User: The target is a UspA domain protein from Halobacteria.

Target sequence: MVVVAAVDRSDHAKQVVKQGETLAKQFDDELHILHIISRSEFRNLQRENIDRNDEAIDMESIREFAAKQAEKAAEDIEGPYETVGRVGDASSDVVSYAKKHAARYIVIGGRKRSPAGKAVFGSTAQSILLNSESPVISIIKDES

Starting nanobody, numbered sequentially along the chain: EVQLVESGGGLVQAGGSLRLSCVASGIGFNLDFMAWYRQPPGNERDWVATIFGDDTYYADSVKGRFTVSRDNAKNTLYLQMNSLEPEDTATYYCWDFNENIWGQGTLVTVSS

Predicted starting complex, target first:
């Protein structure tokens, strides 16, 4: 089966991937590491490149850039793993990917946002939790 | 699984026009994020055009001459190619960005 680790570009992404590797090894599963570039970020990248260089960025280069962000999150693990770069909506694309591959687990990041220490999920994480058919594991970043 | 099949290629004289089609089939596909690439004989594959929702993007070499569009009811991506030049001679491929799936290609030959 597959363990899906969904990562952003923060340093916390490495902890998400590390936990994903541990689970994948324990179950003899494949580890797939996803990075989703938002639609607005994609449009901003295109606009910026057109403004600066008077040309659009080719789509394969953007896919490679997204996959490189997933690869950076994996720099501290041994492998094996597969990196996947996408453009879209992070919550729906993670859920759809996990469903397509019959993922055993989805591993995501989270953070505390309340000064009282109450764990809070951002809108992306909350949507994944509510809509996933796979068990979801959230790795909470400590802000102490 | 998604499959992509291109058609509409052929021989055309310089200054002419062709319309390429890319028909998508399979379960769970959408045409929201698609691209056209081309491979000139003996050369690397080059990006041609992208469609992303309602936005379109073009390589400089085709801007103003080529138009990418989509008909979701027919599950078809189009490339309208006008004012064709011999340098446009290539095999043209459609590509699904998120699934990383390519079509088989359709050959366009532009004679002078």

Model: All structures and outcomes here come from prediction rather than measurement, so real binding may differ.

User: What does Y58R+N98I do to the starting design?

Model: This candidate ranks worse and cannot be placed reliably on the target. Originally, Tyr58 in the binder's CDR2 only grazes target Ala56, while Asn98 in CDR3 hydrogen-bonds with target Arg63, Arg86 and Val87. Isoleucine lacks asparagine's polar side chain, a plausible cost, though either substitution could be responsible.

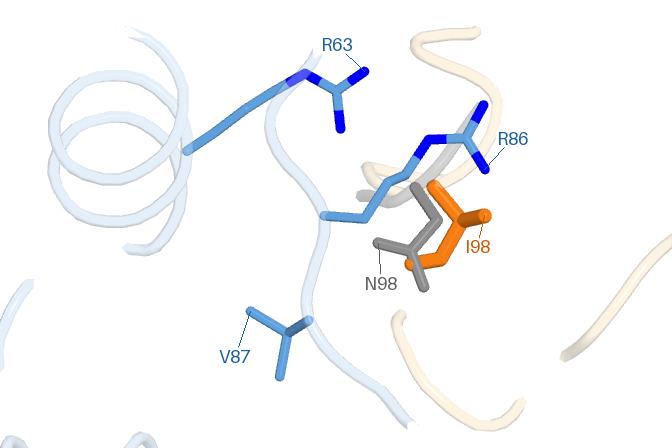
N98I laid onto the starting pose near target Arg63, Arg86 and Val87, with the old side chain gray, the new one orange and target residues blue. Throughout, dashed lines are the polar contacts of just the one model drawn; the text goes by what most predictions agree on, which may be fewer bonds.

User: And F97Y+N98Y, both in CDR3?

Model: It scores below the starting design, again with an uncertain pose. Binder Phe97 normally lies against target Met59, Ile62, Arg63, Arg86 and Val87. An added hydroxyl there, or a bulky ring replacing Asn98, may crowd the site. The starting design remains the template for further substitutions.

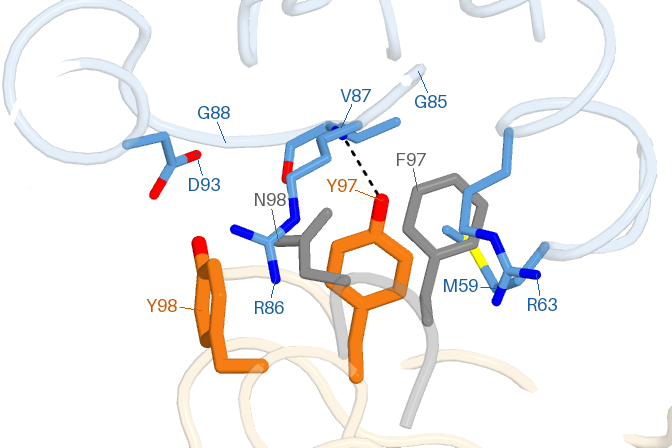
F97Y+N98Y near target Met59, Arg63, Arg86 and Val87.

User: How does F33P in CDR1 fare?

Model: It is predicted to bind more tightly and becomes the template. Binder Phe33 touches target Phe42, Met59 and Val87; proline keeps Met59 and Val87. Binder Asp32 loses its salt bridge to target Arg39, but Glu99 gains one to target Arg86, and framework Tyr37 settles against target Glu60. A smaller side chain may let the surfaces seat better.

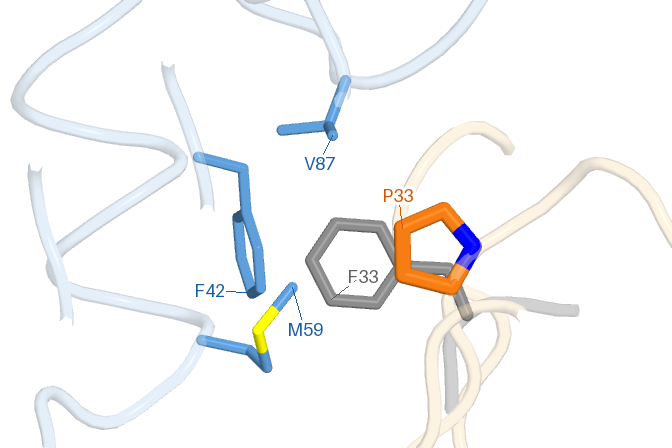
F33P with target Phe42, Met59 and Val87.

User: What about G53R+N100G?

Model: The modelled interaction gets weaker, so the template stays. In the binder's CDR2, Gly53 hardly reaches target Arg39, whereas arginine rests against it, bringing positive charges together. In CDR3, glycine gives up most of Asn100's contact with target Arg63, and binder Tyr37 no longer leans on target Glu60. Either substitution could account for the drop.

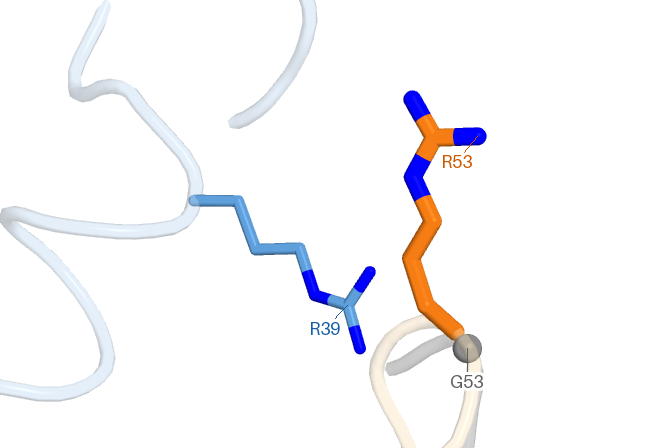
G53R beside target Arg39.

User: Does N100V alone matter?

Model: The ranking is essentially unchanged, and the template keeps Asn100. Valine only brushes target Arg63. Binder Phe52 gains contact with target Gly88, while other contacts lapse, including binder Glu99's salt bridge to target Arg86. Close contact between binder position 100 and Arg63 therefore seems dispensable.

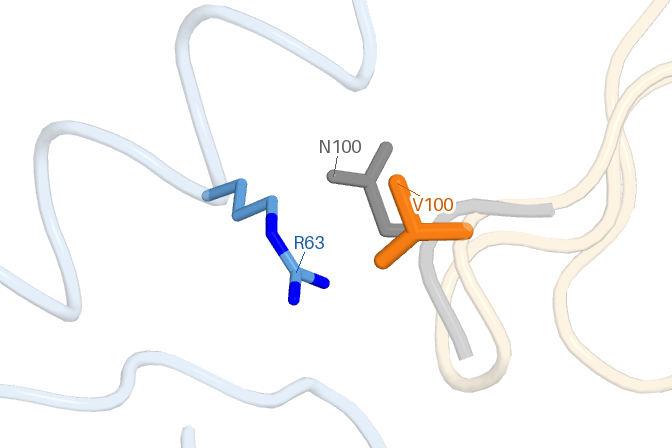
N100V beside target Arg63.

User: What happens with P33F+N100D?

Model: It ranks far worse than the template, and no dependable pose emerges. Binder Pro33 had contacted target Met59 and Val87, and Asn100 target Arg63. Restoring Phe33 presumably undoes the earlier gain, but the starting design does dock with Phe33, so suspicion also falls on Asp100, despite a charge that should suit arginine.

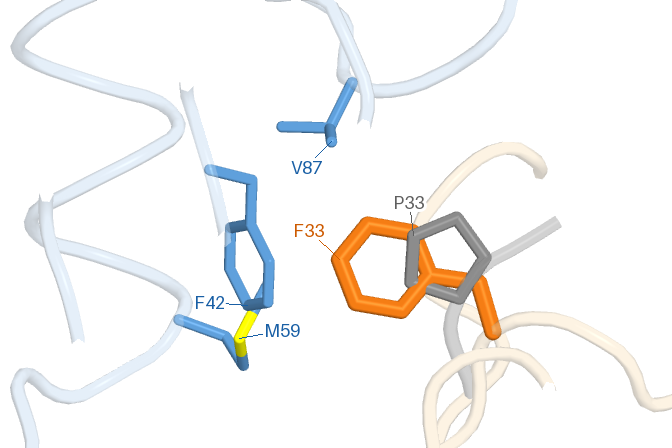
P33F with target Phe42, Met59 and Val87.

User: And a ring in CDR2, with G53F?

Model: It scores level with the template and is not kept. The ring lies against target Arg39, which glycine scarcely reaches. Around target Arg63, binder Asn100 gains a hydrogen bond, Phe97 loses its backbone one, and Trp95 loses contact. There appears to be room for bulk at binder position 53, without a net reward for this ring.

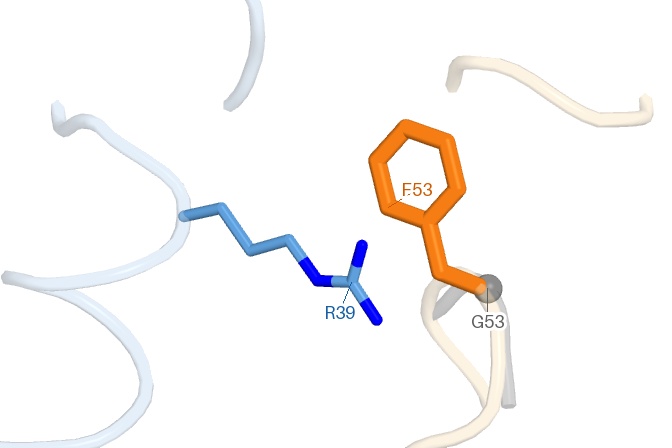
G53F beside target Arg39.

User: How about P33A+D55Y?

Model: The candidate ranks about the same, leaving the template as it is. Alanine retains just a trace of Pro33's contact with target Met59. In CDR2, binder Asp55 forms salt bridges with target Arg39 and Arg43; tyrosine instead lies along Arg43 and hydrogen-bonds to it. Binder Asp32 regains its bridge to Arg39, which may compensate.

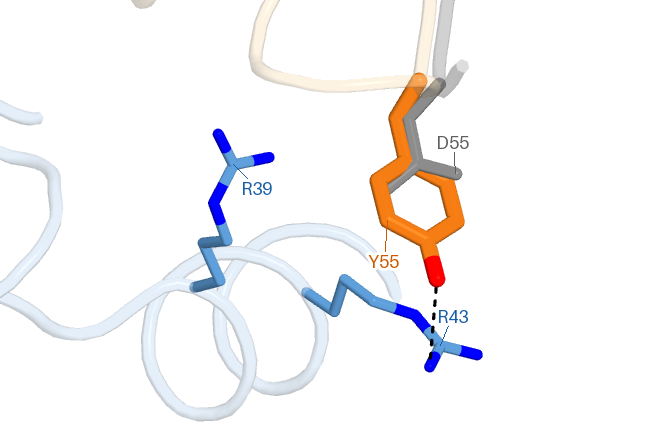
D55Y with target Arg39 and Arg43.

User: What does F52Y+G53R do?

Model: The pair is predicted to stabilize the complex, and both substitutions enter the template. Like phenylalanine, binder Tyr52 sits against target Arg39, Phe42 and Val87. Binder Arg53 adds contact with Arg39 despite their like charges, and arginines can stack on one another. This candidate alone cannot apportion the credit.

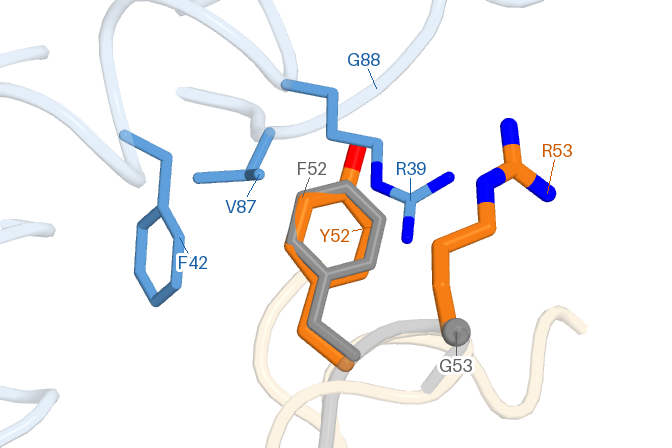
F52Y+G53R with target Arg39, Phe42, Val87 and Gly88.

User: What if Y52F takes the hydroxyl off again?

Model: That scores below the template, so Tyr52 stays. Either ring touches target Arg39, Phe42 and Val87, and the contacts do not explain the difference. The comparison does isolate the hydroxyl, which is favored at least when the binder carries Arg53.

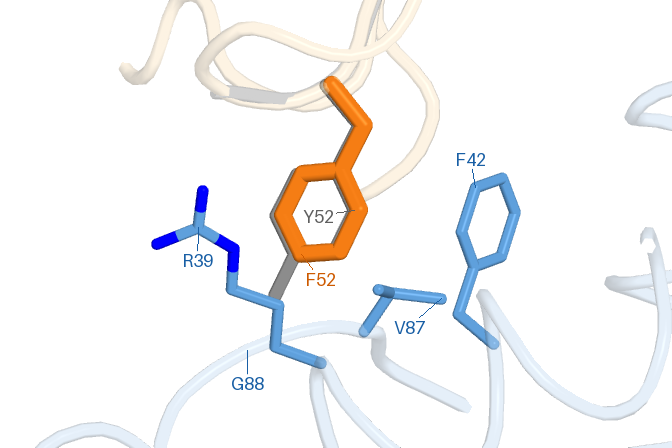
Y52F with target Arg39, Phe42, Val87 and Gly88.

User: How does F29T+F97I compare?

Model: It is predicted to bind more weakly and is set aside. Position 29 in the binder's CDR1 has no lasting target contact with either residue. Binder Ile97 keeps target Met59 and Arg63, including the backbone hydrogen bond, but gives up Ile62, Arg86 and Val87. Binder Tyr37 trades a hydrogen bond to target Met59's backbone for one to Asp58. The cost could come from either substitution.

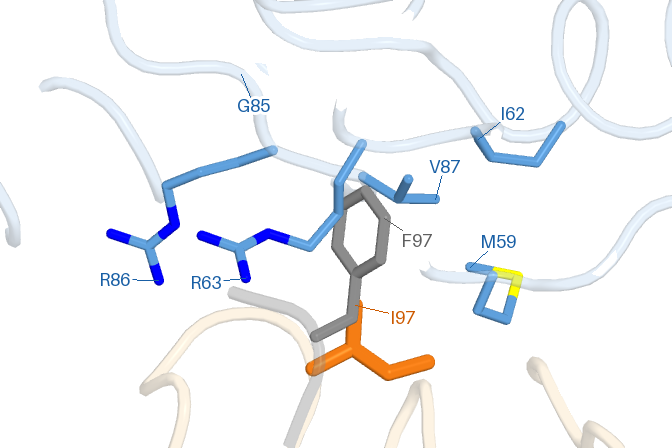
F97I with target Met59, Ile62, Arg63, Arg86 and Val87.

User: And Y58I+N100E?

Model: This one ranks worse, and the template holds. Binder position 58 skims target Ala56 before and after. Where Asn100 simply touches target Arg63, glutamate forms salt bridges with Arg63 and Arg86, while binder Tyr37 loses its hydrogen bond to target Met59's backbone. The new bridges may not repay the cost of stripping water from charged groups, or Tyr58 may support the binder's fold.

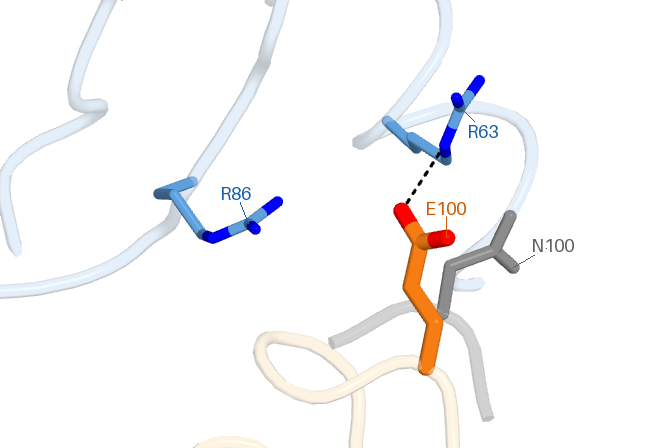
N100E with target Arg63 and Arg86.

User: What about G28D+F97I?

Model: The modelled interaction gets stronger, and this candidate becomes the template. Binder Ile97 again keeps target Met59 and Arg63 while releasing Ile62, Arg86 and Val87. Position 28 in CDR1 makes no sustained target contact as glycine or aspartate, so contacts leave the gain unexplained. Because F97I appears with opposite outcomes, the accompanying CDR1 substitution seems to matter, perhaps through loop shape or overall charge.

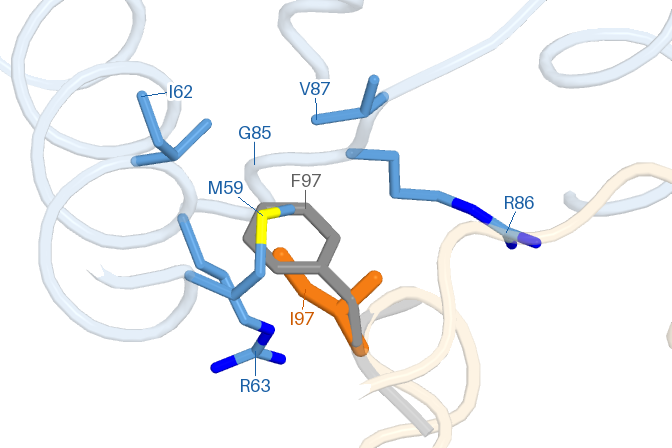
F97I among target Met59, Ile62, Arg63, Arg86 and Val87.

User: What comes of reverting with R53G+I97F?

Model: It is predicted to destabilize the complex, so Arg53 and Ile97 stay. Binder Phe97 recovers target Ile62, Arg86 and Val87, but Gly53 nearly loses target Arg39. Binder Ala35 also parts from target Met59, and Tyr57 from target Ile50. A wider footprint at one position may come at the expense of fit elsewhere, though the reversions cannot be separated.

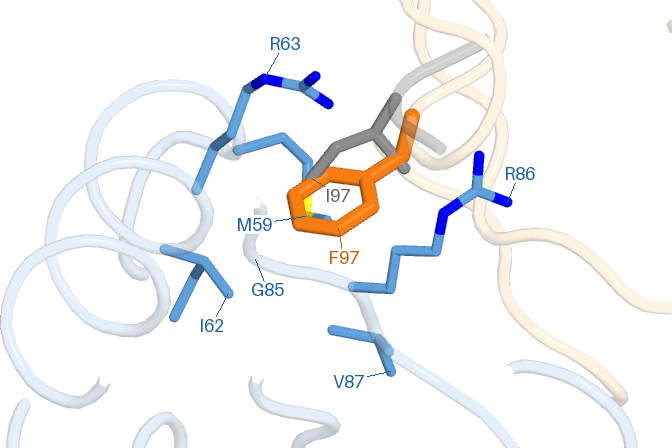
I97F with target Met59, Ile62, Arg63, Arg86 and Val87.

User: And Y52L?

Model: It scores far below the template and is dropped, with no trustworthy placement on the target. Binder Tyr52 had rested against target Arg39, Phe42 and Val87. Leucine is hydrophobic but has no flat ring, so this patch probably calls for an aromatic side chain.

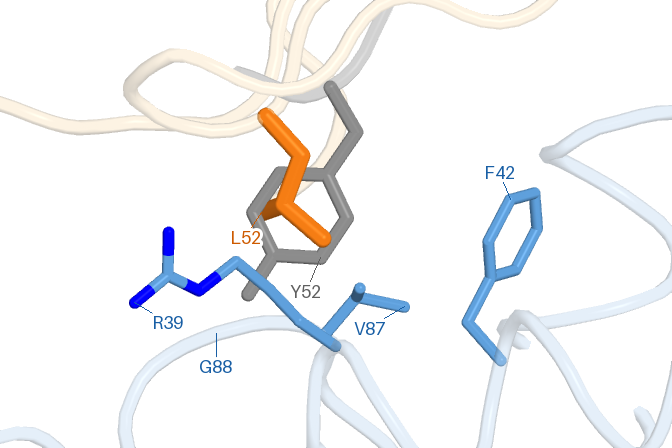
Y52L with target Arg39, Phe42, Val87 and Gly88.

User: Which design comes out best overall?

Model: The template carrying G28D+F33P+F52Y+G53R+F97I. It ranks far better than the start, although its predicted interface is only moderately confident.

Final sequence: EVQLVESGGGLVQAGGSLRLSCVASGIDFNLDPMAWYRQPPGNERDWVATIYRDDTYYADSVKGRFTVSRDNAKNTLYLQMNSLEPEDTATYYCWDINENIWGQGTLVTVSS

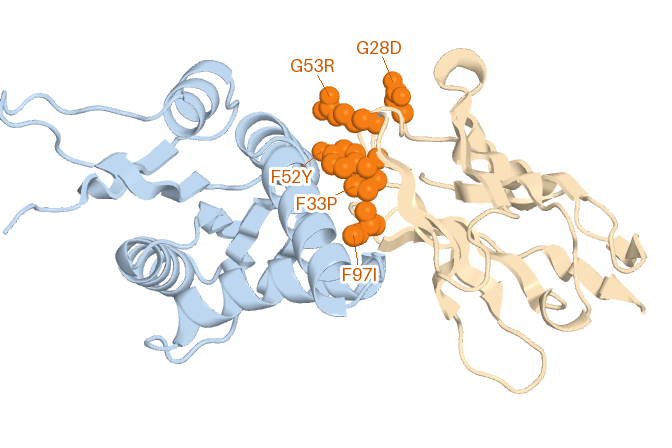
The whole final complex, with the target pale blue, the binder pale orange and side chains that differ from the start as orange spheres.

User: So what does this target want from a binder?

Model: The predictions favor covering the hydrophobic surface formed by the target's helical Phe42 and Met59 and its strand residue Val87. The clearest preferences are an aromatic ring at binder position 52, best as tyrosine, and proline over phenylalanine at 33. Binder Ala35, Thr50, Trp95 and Ile97 surround Met59, Tyr57 covers Phe42, and framework Tyr37 and Trp47 meet the target from Ala56 to Glu60.

Polar residues serve the charged rim. Binder Asp55 pairs with target Arg39 and Arg43, Glu99 with Arg86 and Lys100, and Asn98 hydrogen-bonds to Val87's backbone. Binder Asp28, Arg53 and Ile97 are favored only as parts of combinations.

The predictions argue against leucine at binder position 52 and, less firmly because the substitutions come in pairs, against replacing Asn98 or Tyr58 or making position 100 acidic. A neutral residue there, asparagine or valine, suffices, even with target arginines nearby.